Designing a nanobody against a bacterial winged helix-turn-helix regulator

A tryptophan, its broad indole ring projecting from a helix, marks the binding site on this bacterial winged helix-turn-helix transcriptional regulator. Around it lie tyrosines, arginines and short loops. The binder is a nanobody (VHH) of 114 residues, with binding loops CDR1, CDR2 and CDR3. All structures and outcomes here come from computed models of the two proteins together, and none is measured.

Target sequence: MLELTRPDGKTVTFNCPVEASLSVVAGKWKLVILWYLRSSILRFSELRRAMPDVTQQMLTAQLRELEADGVVKRRVYPQVPPKVEYSITEFGRTLDPLVDEMYRWGGVYIAHMRGHAEKRSRRQKR

Starting nanobody: QVQLVESGGGLVQAEGSLRLSCLVSGDILDFFPLGWYRQAPGKQREFVARIFSSDFTIYADSVRGRFTISKDNSKKTLYLQMGSLQPEDTAVYYCRLDGYRDYWGQGTQVTVSS

Here is the predicted structure of the unmutated complex.
Amino acid sequence: MLELTRPDGKTVTFNCPVEASLSVVAGKWKLVILWYLRSSILRFSELRRAMPDVTQQMLTAQLRELEADGVVKRRVYPQVPPKVEYSITEFGRTLDPLVDEMYRWGGVYIAHMRGHAEKRSRRQKR
Amino acid sequence: QVQLVESGGGLVQAEGSLRLSCLVSGDILDFFPLGWYRQAPGKQREFVARIFSSDFTIYADSVRGRFTISKDNSKKTLYLQMGSLQPEDTAVYYCRLDGYRDYWGQGTQVTVSS
Repeated sequence: MLELTRPDGKTVTFNCPVEASLSVVAGKWKLVILWYLRSSILRFSELRRAMPDVTQQMLTAQLRELEADGVVKRRVYPQVPPKVEYSITEFGRTLDPLVDEMYRWGGVYIAHMRGHAEKRSRRQKR
Repeated sequence: QVQLVESGGGLVQAEGSLRLSCLVSGDILDFFPLGWYRQAPGKQREFVARIFSSDFTIYADSVRGRFTISKDNSKKTLYLQMGSLQPEDTAVYYCRLDGYRDYWGQGTQVTVSS
């Protein structure tokens, strides 16, 4: 059993490293956010426009959790109106190979599911 | 496997227009940002434009208002419509699957004469 103190001061325990990985990246939106932030520093509104299906409340929550895990940073520039940007931290960059593999395997899954839809369509015609 | 093939470059006079195309092979076109980059002789490769799967677009300041990025998912093609071209736009133009490894096309040369 592993015990860790998160950047926000909370203590968490894990039975194995896979559980720790899931604690950071689980859910529908976190890896998609990391995907978009790899090549761009984005404002909140730009993330919403890149992901129009996510609600404002969900995006806020996902970004706060990624920030709390030290993977994403939020930067406020002192200007009028204030400019708020999100980016991946140096530590967050260590997730890049995982994000790459999730993308690659997602493609495998999509191809597999298109094959199932094609088989069902042929049976319905016959 | 994803392949990117740029085309549509050429020689054009200042203030002219060109349309670049990038054919994207593979079944994953709809799920990723696509981008255009360029590299002038002796300079670093620089960002030009990006389009997200939602059709949201971002442009470099140097091309905003003159260039338009778009895509046609049925043709699996990314476009860059370039207007009001200037000699400073002379470069090899590359399309890229943004954020996914360092995967680049071969590029297409654009030359703008004064």

Residues are numbered sequentially along each chain, without an antibody numbering scheme. Each candidate carries one or more replacements in the nanobody and is compared with the reference, the best design up to that point.

Candidate 1. S53P changes a CDR2 serine that only grazes the target's Tyr36. The candidate is predicted to bind better and becomes the reference. Pro53 rests against Tyr36. Its nonpolar ring probably suits the aromatic surface better than a hydroxyl does, and it may also stiffen the loop.

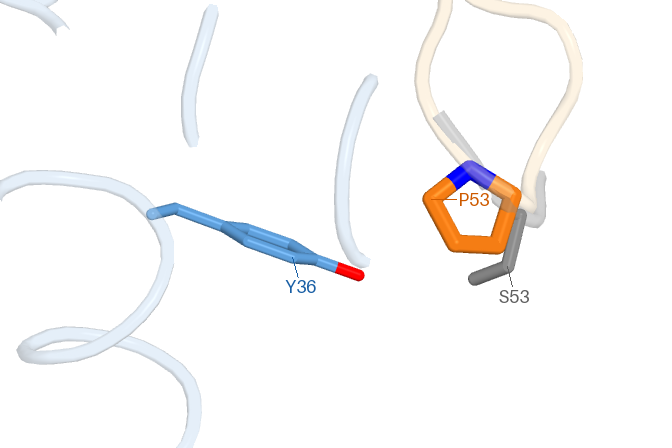
S53P beside target Tyr36, with the old side chain gray, the new one orange and target residues blue. Each close-up shows one of several predicted models, with close polar atoms joined by dashes; only those that persist from model to model count as bonds in the text.

Candidate 2. G99S adds a side chain to the CDR3 glycine whose backbone forms a hydrogen bond with target Arg38. Computed binding goes down sharply, and the model cannot place the nanobody reliably. Glycine may be needed because space is tight, or because the loop takes a backbone shape that other residues resist.

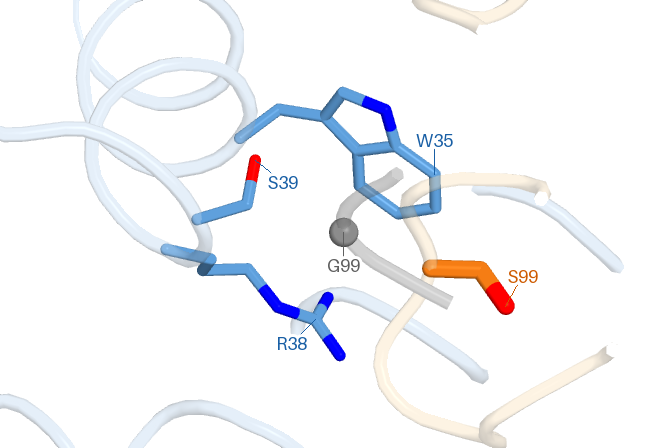
G99S with target Trp35, Arg38 and Ser39.

Candidate 3. D98Y replaces a CDR3 aspartate lying against target Ser39. The replacement is predicted to weaken binding. Tyr98 still meets Ser39, but the nanobody's Gly99 loses its hydrogen bond to target Arg38, and its Ser54 no longer rests against target Ala50. In this setting the bulky ring seems to shift the binder.

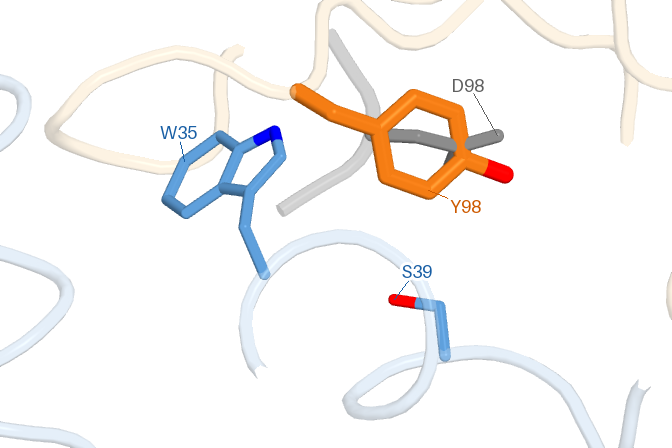
D98Y near target Trp35 and Ser39.

Candidate 4. F32E, R50N and R96E alter all three loops. Phe32 lies against the target's Trp35 and Tyr103, Arg50 hydrogen-bonds to its Ser40 and the backbone of Ser39, and Arg96 brushes Ser39. This candidate is predicted to bind far worse, with no dependable arrangement of the complex. A charge beside aromatic rings or a side chain too short to reach the serines could be responsible, but the effects cannot be separated.

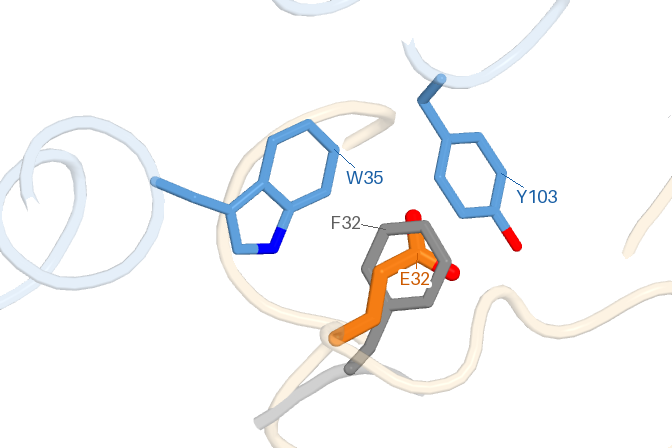
F32E with target Trp35 and Tyr103.

Candidate 5. F52R exchanges the CDR2 phenylalanine that nestles among target Tyr36, Leu42 and Ala50. Computed binding drops steeply, and no convincing complex emerges. The patch is largely nonpolar, so arginine probably gives up the ring's close fit while bringing a charge that is costly to bury.

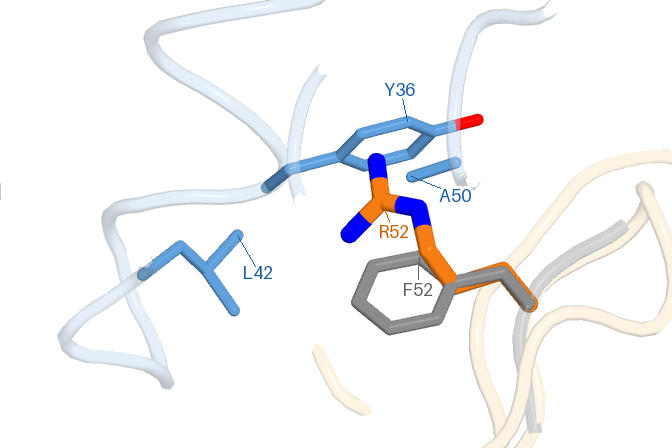
F52R with target Tyr36, Leu42 and Ala50.

Candidate 6. P33S changes the CDR1 proline that sits against target Trp35 and Tyr36. The candidate is predicted to bind worse. Ser33 makes no lasting contact. New hydrogen bonds join the binder's Phe31 backbone to target Tyr103 and its Arg50 to the backbone of target Tyr36, but its Ser54, Asp98 and Tyr100 each lose some packing. As at position 53, proline appears better suited than serine to an aromatic surface.

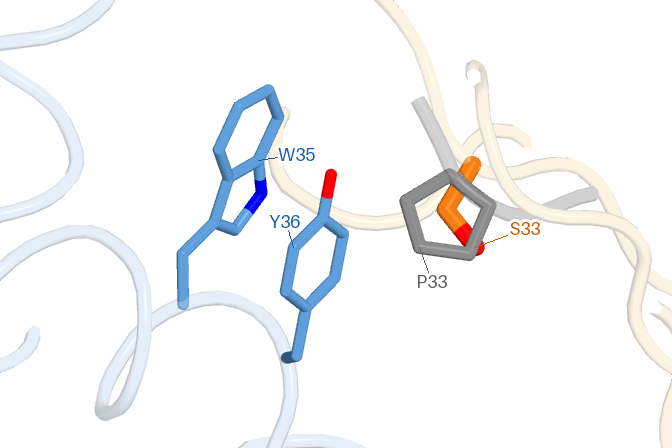
P33S beside target Trp35 and Tyr36.

Candidate 7. S54G, F56Y and G99L come together. Ser54 hydrogen-bonds to the backbone of target Arg49 and Ala50 and touches Pro52. Phe56 covers target Glu46, Arg49 and Ala50, while Gly99 bonds to target Arg38. The set is predicted to weaken binding greatly, leaving the nanobody's position uncertain. Losing Gly99 might suffice, given candidate 2, although the serine's hydroxyl is also gone.

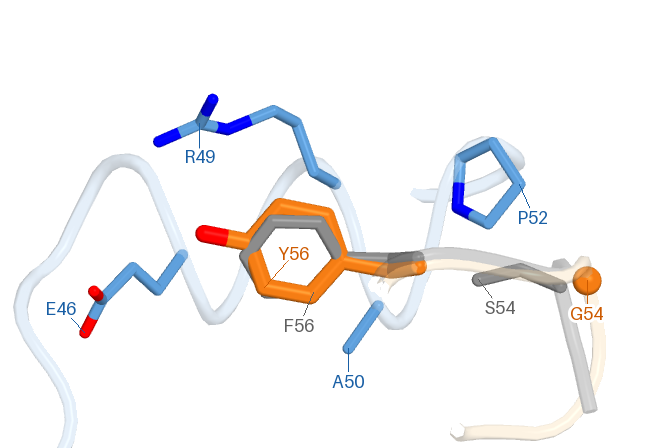
F56Y and S54G with target Glu46, Arg49, Ala50 and Pro52.

Candidate 8. D30E, S54D and G99S are combined. Asp30 in CDR1 has no regular partner, whereas Ser54 bonds to the backbone of target Arg49 and Ala50, and Gly99 to target Arg38. Computed binding again goes far down, and the model finds no trustworthy fit. Because G99S has this effect alone, the result says little about the two acidic replacements.

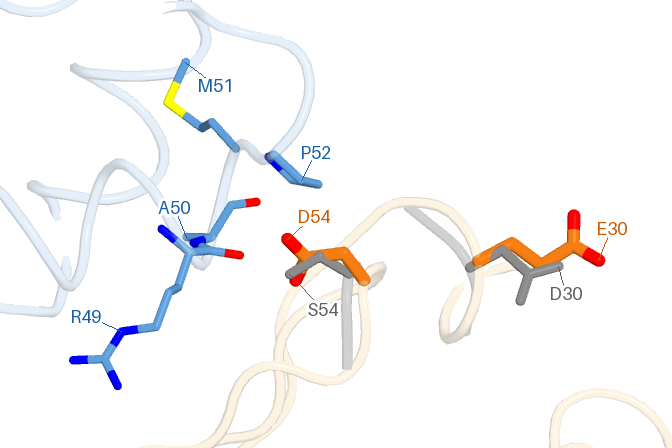
S54D and D30E, shown with target Arg49, Ala50, Met51 and Pro52.

Candidate 9. R50Q, F56Y and G99S alter the arginine that bonds to target Ser39 and Ser40, the ring over target Glu46, Arg49 and Ala50, and the glycine at target Arg38. The candidate is predicted to bind much worse and has no well-defined placement. Glutamine lacks arginine's reach and charge, but G99S again obscures what the other replacements do.

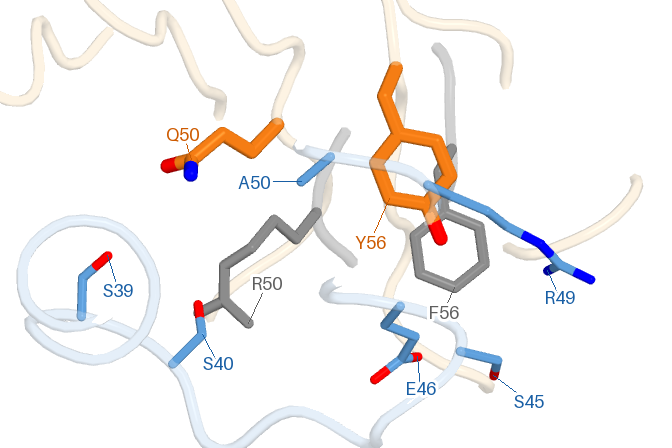
F56Y and R50Q with target Ser39, Ser40, Glu46, Arg49 and Ala50.

Candidate 10. I28L, F52P and S54R change CDR1 and CDR2. Ile28 lightly touches target Tyr103, Phe52 fills the patch of target Tyr36, Leu42 and Ala50, and Ser54 bonds to the backbone of target Arg49 and Ala50. Together they are predicted to weaken binding severely, and the complex cannot be modelled with confidence. Removing the Phe52 ring is a plausible cause, as in candidate 5. An arginine near target Arg49 might add crowding and repulsion.

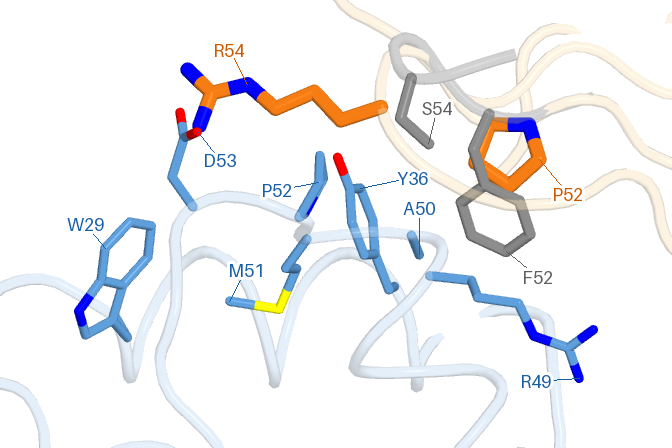
S54R and F52P with target Tyr36, Arg49, Ala50 and Pro52.

Candidate 11. F32A trims the CDR1 phenylalanine that contacts target Trp35 and Tyr103. Computed binding goes up, and this candidate, carrying S53P and F32A, is the new reference. Ala32 keeps the contact with Tyr103. In CDR3, Leu97 now reaches target Tyr103, Arg101 meets target Asp100, and the Gly99 backbone gains a hydrogen bond to target Ser39. The large ring may have been keeping CDR3 from settling closer.

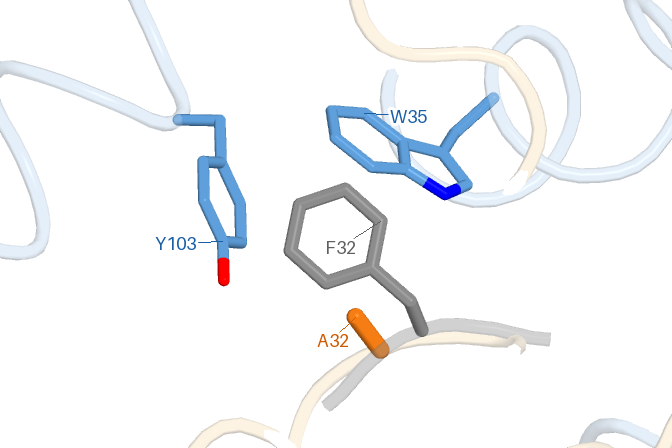
F32A beside target Trp35 and Tyr103.

Candidate 12. I28L, I58L and Y100H make a replacement in each loop. Ile28 skims target Tyr103, Ile58 skims target Leu42, and the binder's Tyr100 lies against the target's Asp100 and Tyr103. The candidate is predicted to bind better, so all three are carried into the reference. Leu28 packs against target Tyr103 and Gly107, His100 extends the old contacts to target Arg104, and Leu58 remains peripheral. The binder's Phe31 gains contact with target Ile110 and its Asp98 bonds to target Ser39, while the CDR3 contacts gained in candidate 11 disappear. Broader coverage of the helix bearing Tyr103 may explain the gain, though no single replacement can be credited.

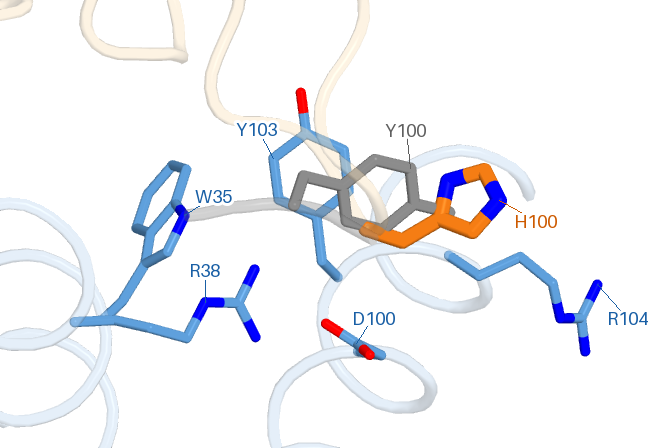
Y100H with target Trp35, Arg38, Asp100, Tyr103 and Arg104.

Candidate 13. F56H replaces the CDR2 ring spanning target Glu46, Arg49 and Ala50. The candidate is predicted to bind far worse. His56 touches Arg49 and hydrogen-bonds to it, but leaves Glu46 and Ala50. Although the binder's Leu58 moves against Glu46, its Ala32, Asp98 and His100 lose contacts with target Trp35, Ser39 and Arg104, respectively. A hydrogen bond apparently cannot make up for the broader nonpolar face of phenylalanine.

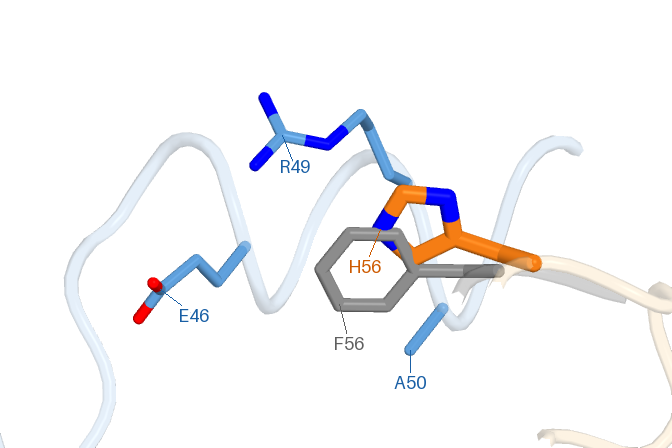
F56H beside target Glu46, Arg49 and Ala50.

Candidate 14. L28Q, F31Y and D98Y are introduced together. Leu28 lies against target Tyr103 and Gly107, Phe31 touches target Ile110, and Asp98 hydrogen-bonds to target Ser39 and, through its backbone, to Trp35. Computed binding is about unchanged, and the reference stays. Gln28 bonds to Tyr103, Tyr31 contacts both Tyr103 and Ile110, and Tyr98 rests against Ser39 without the old bonds. The binder's Asp30 gains a salt bridge to target Arg114, while its Ala32 and Pro33 lose aromatic contacts. Gains and losses seem to balance, so the cost of D98Y in candidate 3 is either offset or dependent on context.

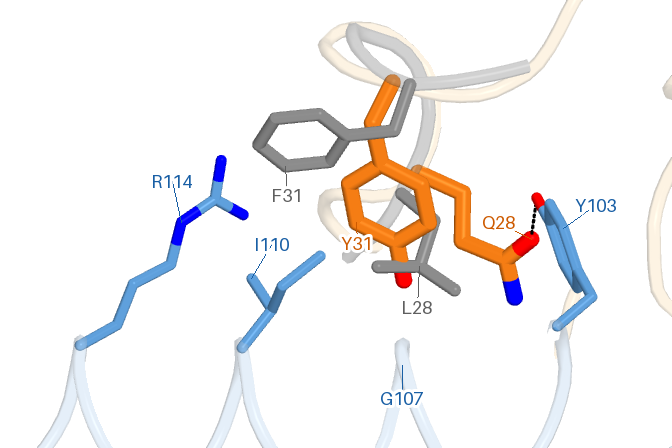
F31Y and L28Q with target Tyr103, Gly107, Ile110 and Arg114.

Candidate 15. D55G removes the side chain of a CDR2 aspartate with no persistent target contact. The candidate is predicted to bind about as well as the reference and is not kept. Gly55 likewise has no partner, and the interface appears largely indifferent to this side chain.

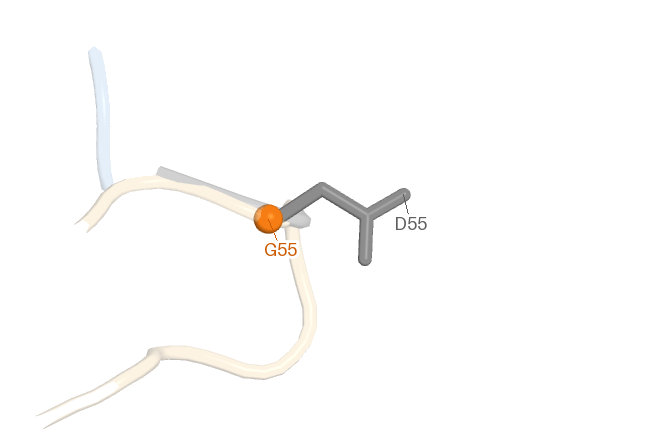
D55G, with no target residue near enough to be drawn.

Candidate 16. D30E lengthens a CDR1 aspartate that has no consistent contact with the target. Computed binding stays roughly level, and the reference is retained. Glu30 forms a salt bridge with target Arg114, but the binder's Phe31 and His100 part from target Ile110 and Arg104, and its Asp98 trades a hydrogen bond to target Ser39 for simple contact. An ion pair at the rim, competing with water, probably earns too little to outweigh these losses.

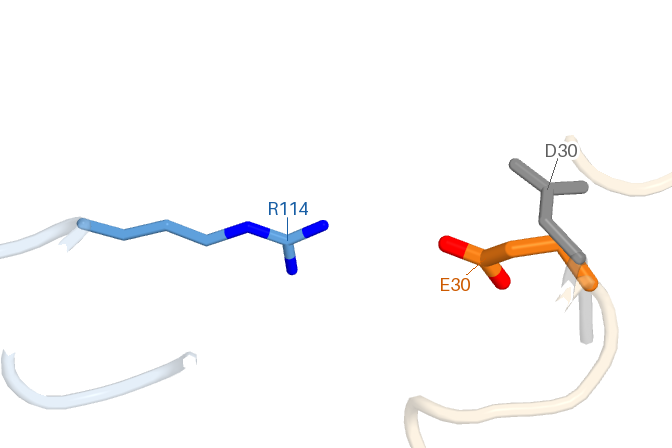
D30E beside target Arg114.

Candidate 17. R50H, F56W and R96Y bring in three aromatic side chains. Arg50 lies against target Ser39 and bonds to Ser40, Phe56 covers target Glu46, Arg49 and Ala50, and Arg96 just reaches target Ser39. The combination is predicted to weaken binding greatly, and no reliable complex results. Histidine may be too short or tryptophan too large, but neither is tested alone.

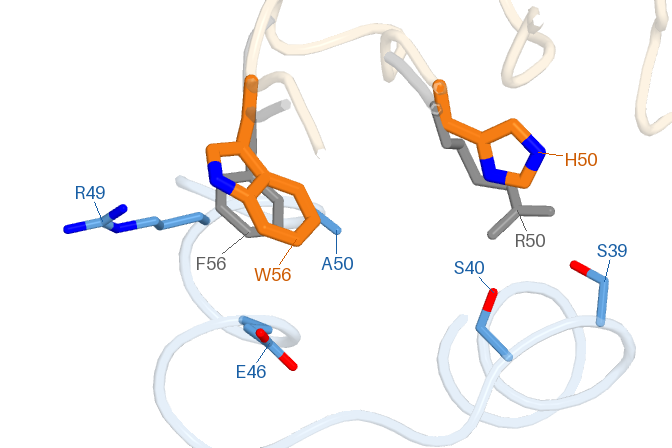
F56W and R50H with target Ser39, Ser40, Glu46, Arg49 and Ala50.

The best design overall is candidate 12, carrying I28L, F32A, S53P, I58L and Y100H. It is predicted to bind far better than the starting nanobody, although its modelled interface is only moderately certain.

Final nanobody: QVQLVESGGGLVQAEGSLRLSCLVSGDLLDFAPLGWYRQAPGKQREFVARIFPSDFTLYADSVRGRFTISKDNSKKTLYLQMGSLQPEDTAVYYCRLDGHRDYWGQGTQVTVSS

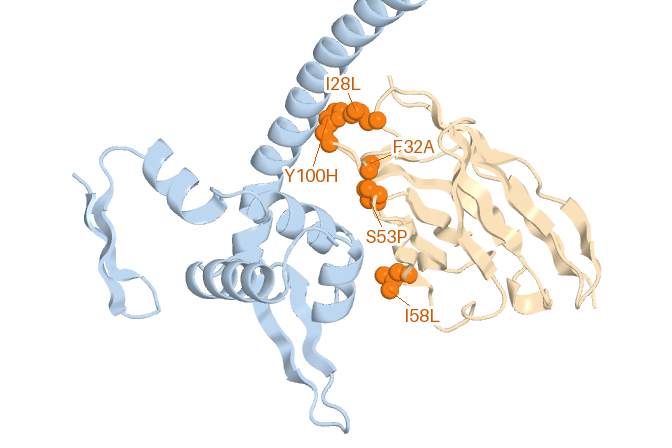
The final complex, with the target pale blue, the binder pale orange and the side chains that differ from the start as orange spheres.

Against this target, the predictions favor compact, nonpolar residues at the aromatic surface of Trp35, Tyr36 and Tyr103: alanine at binder position 32 and prolines at 33 and 53. They favor phenylalanine at binder positions 52 and 56, covering target Tyr36, Glu46, Arg49 and Ala50, and glycine at 99, whose backbone bonds to target Arg38. The binder's Leu28, Phe31 and His100 cover the helix bearing target Tyr103, though their individual contributions are unresolved. Its Arg50, Ser54 and Asp98 supply hydrogen bonds to the target's serines and backbone and are reasonable to retain, with the caution that Arg50 and Ser54 are only ever replaced alongside other residues.

The predictions argue against adding a side chain at binder position 99, exchanging the rings at 52 and 56 for charged or polar residues, and putting serine at 33. Bulk at 98 is risky, while changes at the peripheral positions 30 and 55 offer little. A new hydrogen bond or salt bridge is not enough to raise computed binding here when it comes at the expense of close packing.